User: What chemical problem does this site pose for a minibinder? The target is a type II toxin-antitoxin PemK/MazF family toxin from Nonomuraea.

Target sequence: MRVIQGEIWLADLGDPTGREQGFRRPVLVVSNDGFNTATPVKIVVPLTTTNRGWDNHISVSCDGTGLEKPSWAMVEHVRSVSAQRFTRRIGIAPDEVVREIIDWLTDAL

Starting binder: DEIIEELERIKKEMKKAENPEEVYKVMEELLEFVENNKLSRKAMRSAIKIVIAARLKFALFRDGDGDLDYYFDKIEELR

This is the structural model for those sequences.
């Protein structure tokens, strides 16, 4: 399965105790094509529909992204997720949104 | 600015961390610093970037998932 940087997927982030349906959440893929091709996991940032007004929550418009509501990428929750947990491709974020998230991640390194 | 300089020092220590125990040690140092100082918006942004660095390291550790939510929640309470 091919997963590309900037894509938004619905991912099952549920715990192993079988409550997986309560933890489905859109995630934005931030790992590059080299990483995505080489590993079964992807580095992602989960999205929320709650606007907390924090600098590290990056706005992701619903226009043209496939999202039903305005959303925010919670950069501080960056994590690795097995691609097997991806259930449905929602769409793709604009390049400027992906660059802003990547800038936050690279400034941390 | 003393606060920014100390945050840069802590960021460098996070960059050096090679295992979960070292990441936790730096996170404890960061939390203590944030609790004992009044951080401007710019300084808090720098502190959050150190948290992001810790999460990136855990995402890349094969065996280290750790519980970094505790530290992030504590830092966000002080925002």
């Amino acid at each position: 399965m091919r997963v590309i940087q900037g894509e938004i997927w619905l991912a099952d982030l549920g715990d192993p105790t079988g409550r997986e349906q309560g933890f489905r959440r859109p995630v934005l893929v931030v790992s590059n094509d080299g990483f995505n091709t080489a590993t079964p996991v992807k580095i992602v940032v989960p999205l929320t529909t709650t606007n907390r007004g924090w600098d590290n929550h990056i706005s992701v418009s619903c226009d043209g992204t496939g999202l039903e509501k305005p959303s925010w990428a919670m950069v501080e929750h960056v994590r690795s997720v097995s691609a097997q947990r991806f259930t449905r491709r929602i769409g793709i974020a604009p390049d400027e949104v992906v660059r802003e998230i990547i800038d936050w991640l690279t400034d941390a390194l | 600015d003393e606060i920014i300089e100390e945050l840069e020092r802590i960021k460098k220590e996070m960059k050096k961390a090679e295992n979960p125990e070292e990441v936790y040690k730096v996170m404890e140092e960061l939390l203590e610093f944030v609790e004992n100082n009044k951080l401007s918006r710019k300084a808090m942004r720098s502190a959050i970037k150190i948290v992001i660095a810790a999460r990136l390291k855990f995402a890349l550790f094969r065996d280290g998932d750790g519980d970094l939510d505790y530290y992030f929640d504590k830092i966000e309470e002080l925002r």

Reply: The site mixes oily side chains with charged ones, so a binder must cover the former without stranding the latter away from water. Every structure here, and every gain, loss or tie, is a computational estimate rather than a measurement.

User: With the starting binder as the reference, what about K to R at position 15? The lysine touches target L109 and hydrogen-bonds to its backbone.

Reply: Computed binding holds steady, so the reference stays. Arginine makes the same bond, which may explain the tie.

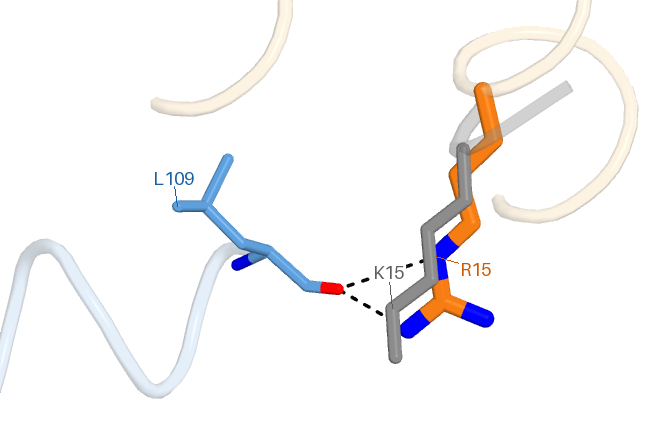
K to R at 15 beside target L109, with old side chains gray, new ones orange and target residues blue. These views use one predicted model apiece and draw its polar contacts as dashes; the text goes by what most predictions agree on, which may be fewer bonds.

User: Next: I to Q at 48, A to L at 53, K to E at 74 and E to K at 76? I48 touches target N56, A53 target A108 and E76 target W54; K74 has no steady partner.

Reply: No real change in affinity is expected. The binder shifts: Q48 hydrogen-bonds to target N56, E74 meets target F35, and K76 reaches target L109. Gains and losses may cancel.

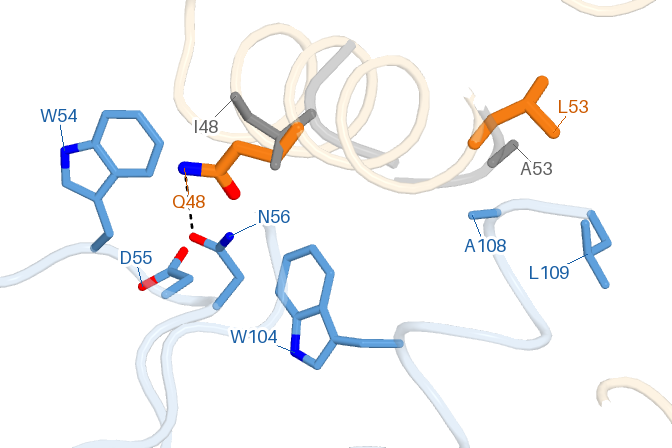
I to Q at 48 and A to L at 53, with target N56, W104, A108 and L109.

User: And R to Y at 45, R to L at 55, A to D at 59 and F to A at 72? The old residues contact the target's W104, E76 and H77, R79, and E76, respectively.

Reply: This set is predicted to diminish binding. The mutant cannot be placed reliably on the target, so no single swap can be blamed.

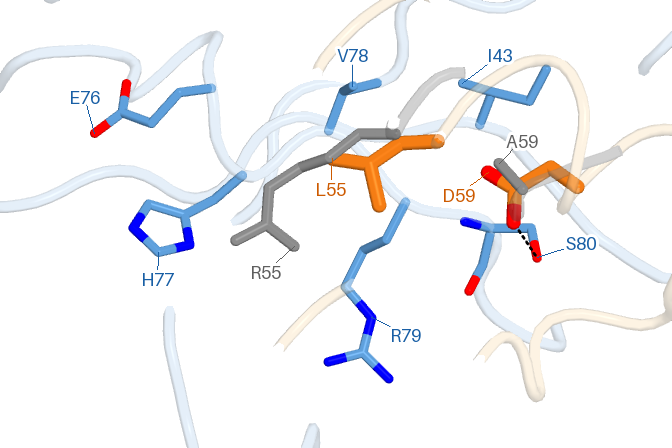
R to L at 55 and A to D at 59, with target E76, H77 and R79.

User: What of K to R at 11 with R to W at 41? K11 bonds to the backbone of target D107, and R41 forms a salt bridge with target D55.

Reply: The pair is computed to be neutral. R11 keeps the bond and W41 rests against target D55, suggesting that salt bridge is replaceable.

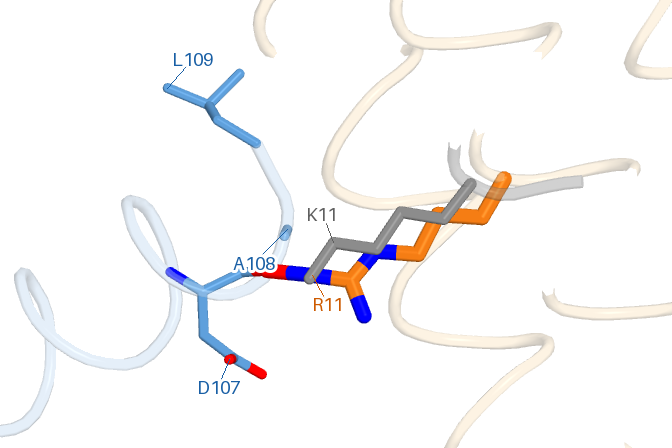
K to R at 11, with target D107 and A108.

User: Now K to H at 11 with R to Q at 79? K11 touches target D107 and A108; binder R79 touches target W54 and bonds to target N56.

Reply: Computed binding goes up, making this the reference. H11 bonds to the backbone of target A108, Q79 only grazes target W54, and binder E76 gains a salt bridge with target R52. Either swap could be responsible.

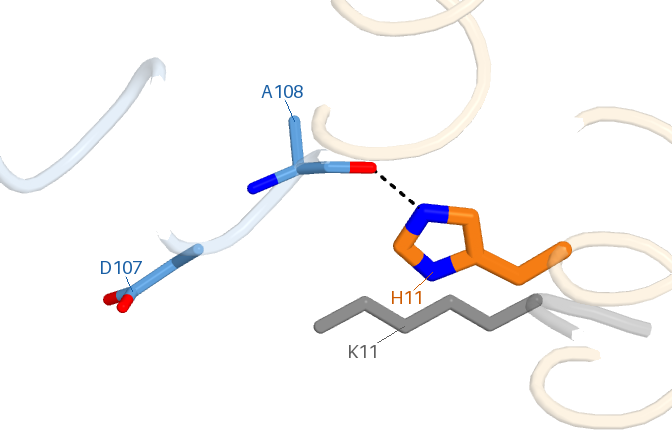
K to H at 11, with target D107 and A108.

User: What about F to A at 72 alone? The ring lies against target E76.

Reply: The swap is expected to enhance affinity and is carried forward. Alanine has no steady contact, and the other contact changes offer no clear explanation. Perhaps a bulky ring suits that acidic neighbor poorly.

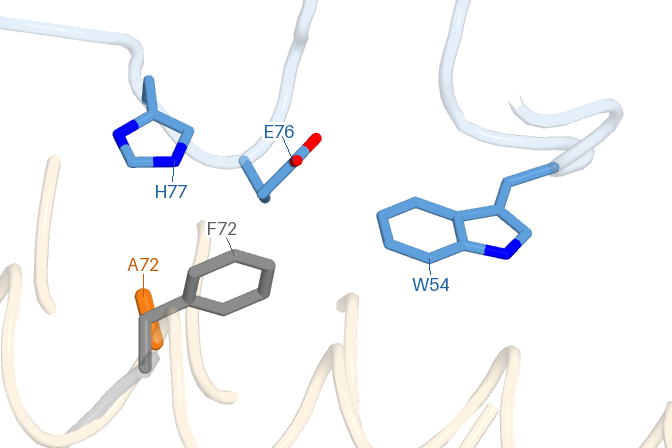
F to A at 72, with target W54, E76 and H77.

User: Then K to R at 15, R to N at 55 and A to I at 59? K15 bonds to target L109, R55 bonds to target E76 and H77 near target R79, and A59 touches target S80.

Reply: Computed binding goes up sharply, and this becomes the reference. N55 keeps the bond to target E76's backbone without putting positive charge near target R79. I59 spreads across target I43, V78, R79 and S80. Less repulsion and more buried surface are plausible causes, since R15 alone was neutral earlier.

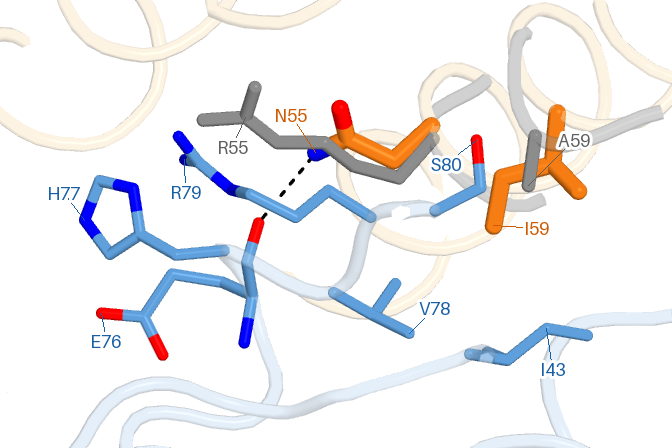
R to N at 55 and A to I at 59, with target I43, E76, V78, R79 and S80.

User: And E to A at 76? This binder glutamate touches target W54, bonds to target N56 and sits near the target's own E76.

Reply: Predicted binding barely moves, so the reference stands. Alanine still touches target W54, and binder E77 pairs with target R52. Relief from like charges may offset the lost bond.

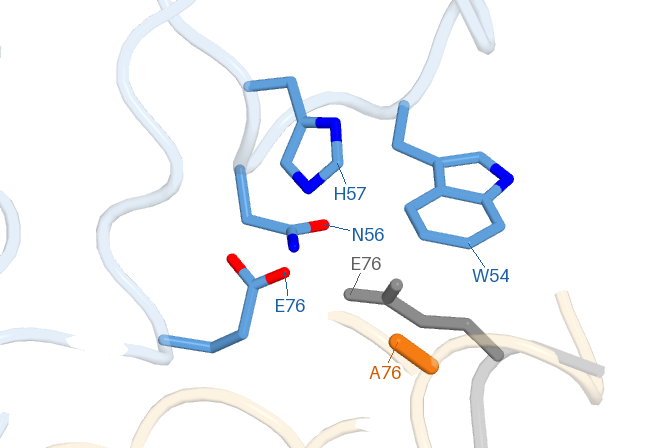
E to A at 76, with target W54, N56 and E76.

User: How about A to L at 53, where alanine just brushes target A108?

Reply: Affinity is expected to stay level. Leucine reaches target L109 while binder R15 loses some contact there, perhaps an even trade.

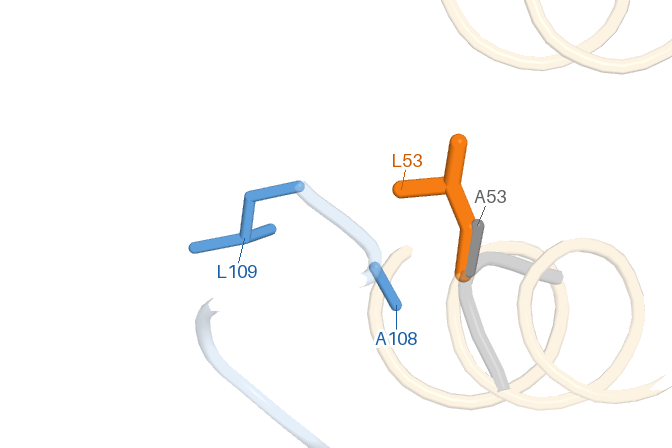
A to L at 53, with target A108 and L109.

User: What of D to E at 65, E to G at 76 and Q to L at 79? D65 has no steady partner, E76 contacts target W54, N56 and E76, and Q79 grazes target W54.

Reply: Computed binding goes down steeply. G76 scarcely reaches target W54, and binder M44 and L79 have no hold on it. Uncovering that ring, or loosening the helix with glycine, could be the cost.

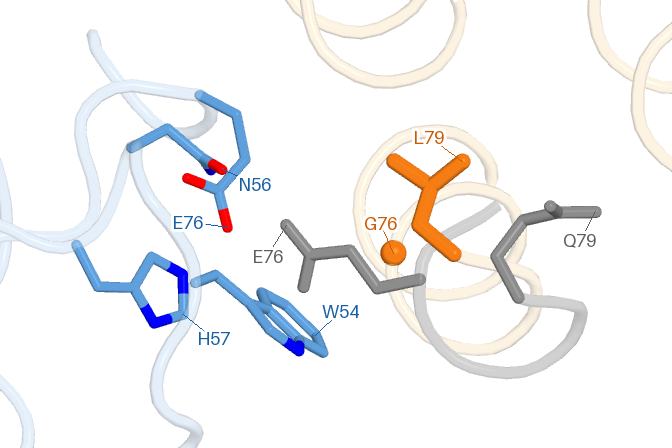
E to G at 76 and Q to L at 79, with target W54 and N56.

User: Suppose A to L at 53 comes with E to G at 77? A53 brushes target A108; E77 has no steady contact.

Reply: That is computed to be unfavorable. The contacts match those of L53 alone, which was neutral, so glycine is the likely cause, possibly by weakening the helix.

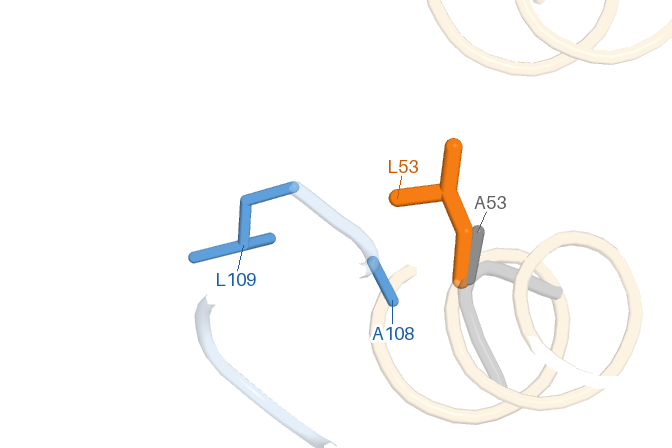
A to L at 53, with target A108 and L109.

User: Next, K to G at 49, I to M at 52 and D to S at 73? K49 touches target W104, D107 and A108; I52 nestles among target V75, E76, W104, L105 and A108; D73 bonds to target H77.

Reply: These are expected to reduce affinity greatly, and no dependable binding arrangement emerges. Disturbing two central residues probably matters, though the swaps are not separated.

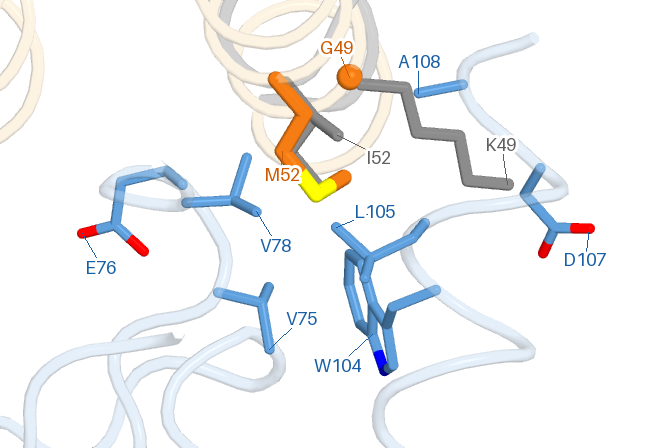
K to G at 49 and I to M at 52, with target V75, W104, L105 and A108.

User: And R to M at 15? Arginine touches target L109 and bonds to its backbone.

Reply: Computed binding goes down. Methionine keeps the touch but cannot donate the hydrogen bond that both lysine and arginine supply, a likely reason.

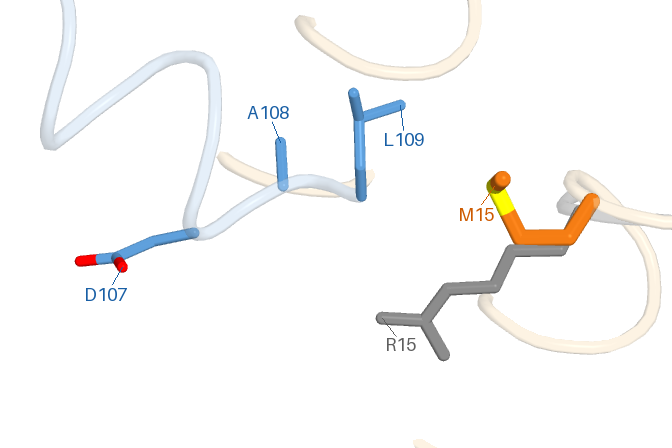
R to M at 15, with target L109.

User: What about D to S at 1, R to G at 62, D to T at 73 and E to A at 76? D1 and R62 lack steady partners, D73 bonds to target H77, and E76 contacts target W54, N56 and E76.

Reply: Together they are predicted to boost binding, giving a new reference. T73 only skims target H77, and binder E77 pairs with target R52. A76 alone also produced that pairing yet was neutral, so the contacts leave the gain unexplained.

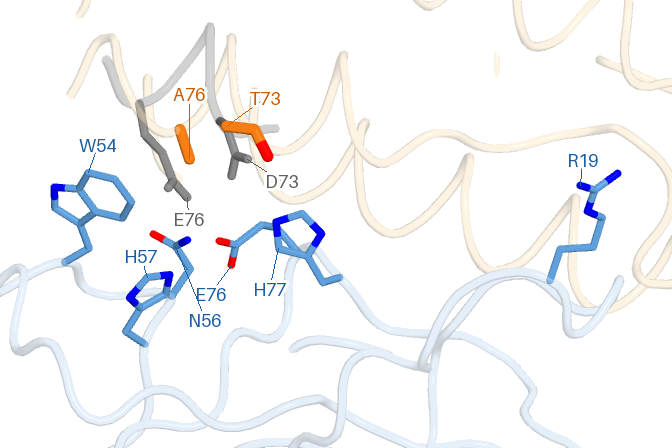
D to T at 73 and E to A at 76, with target W54, N56 and H77.

User: Now I to L at 52 with A to Q at 72? I52 sits among target V75, W104, L105 and A108; A72 touches target E76.

Reply: The pair is computed to be unfavorable, although L52 adds contacts and Q72 bonds to target E76's backbone. Binder residues 48, 49 and 55 each lose a contact, so the new shapes may fit less well.

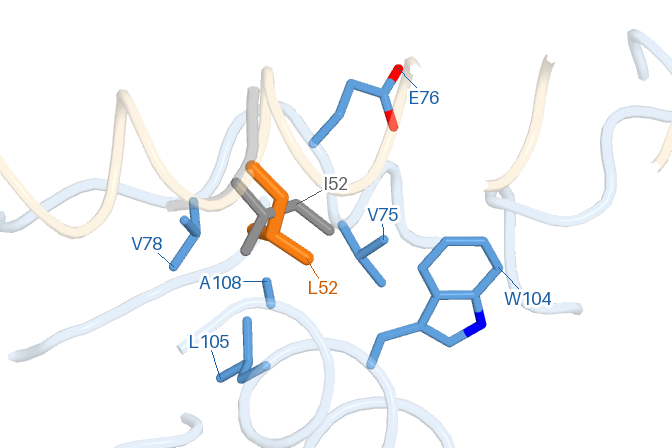
I to L at 52, with target V75, W104, L105 and A108.

User: And A to W at 53 with N to K at 55? A53 brushes target A108; N55 bonds to target E76's backbone and touches target V78.

Reply: A large drop in affinity is predicted. K55 returns positive charge near target R79, while W53 presses against target A108 and L109, and binder H11 loses its bond. Repulsion and crowding may both contribute.

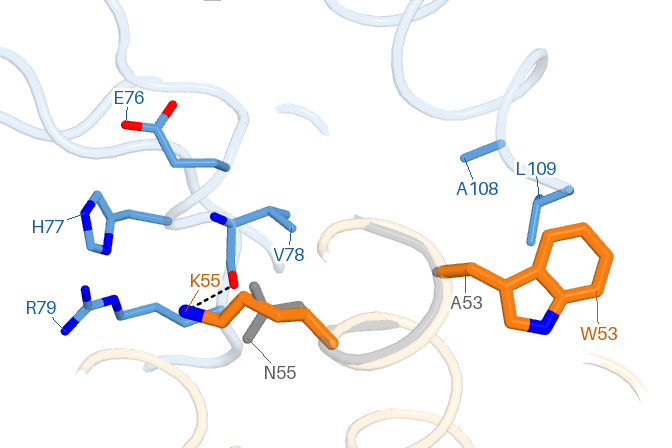
A to W at 53 and N to K at 55, with target R79, A108 and L109.

User: What of R to M at 15, A to K at 53 and A to H at 76? These residues currently contact the target's L109, A108 and W54, respectively.

Reply: They are predicted to diminish binding severely. K53 bonds to target L109's backbone and H76 to target N56, but M15 loses its bond and binder E77 leaves target R52. M15 was unfavorable alone, so it probably contributes.

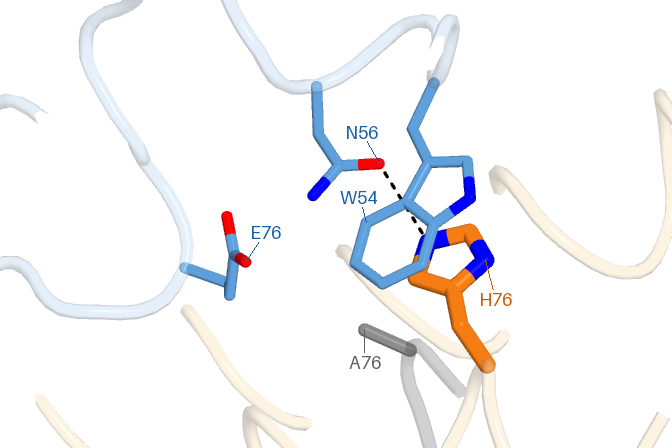
A to H at 76, with target W54 and N56.

User: Which design comes out best, and what does this target want?

Reply: The mutant that introduced S1, G62, T73 and A76 leads, with predicted binding far above the start. It also carries H11, R15, N55, I59, A72 and Q79.

Final binder: SEIIEELERIHKEMRKAENPEEVYKVMEELLEFVENNKLSRKAMRSAIKIVIAANLKFILFGDGDGDLDYYATKIAELQ

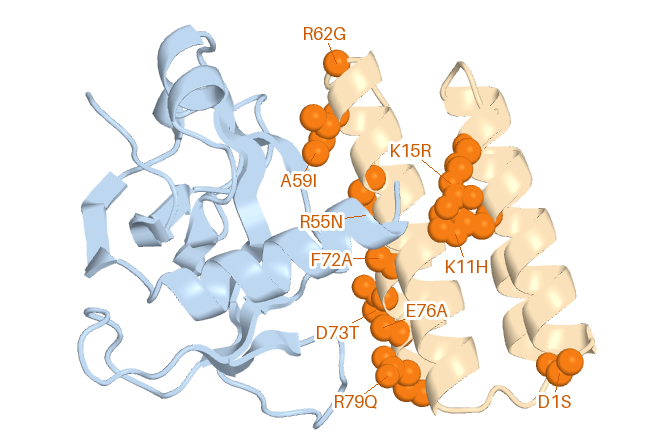
The final complex, with target pale blue, binder pale orange and side chains differing from the start as orange spheres.

The predictions favor a central binder helix with hydrophobic I52 against target V75, W104, L105 and A108, K49 paired with target D107, and I59 beside target I43 and S80. They favor hydrogen-bond donors aimed at the target's backbone: binder H11 to A108, R15 to L109 and neutral N55 to E76. Small alanine suits binder position 72, while binder A76 and E77 cover target W54.

They argue against methionine at binder position 15 and, less firmly because those swaps came in groups, against positive charge at 55, tryptophan or lysine at 53, and glycine at helical positions 49, 76 and 77.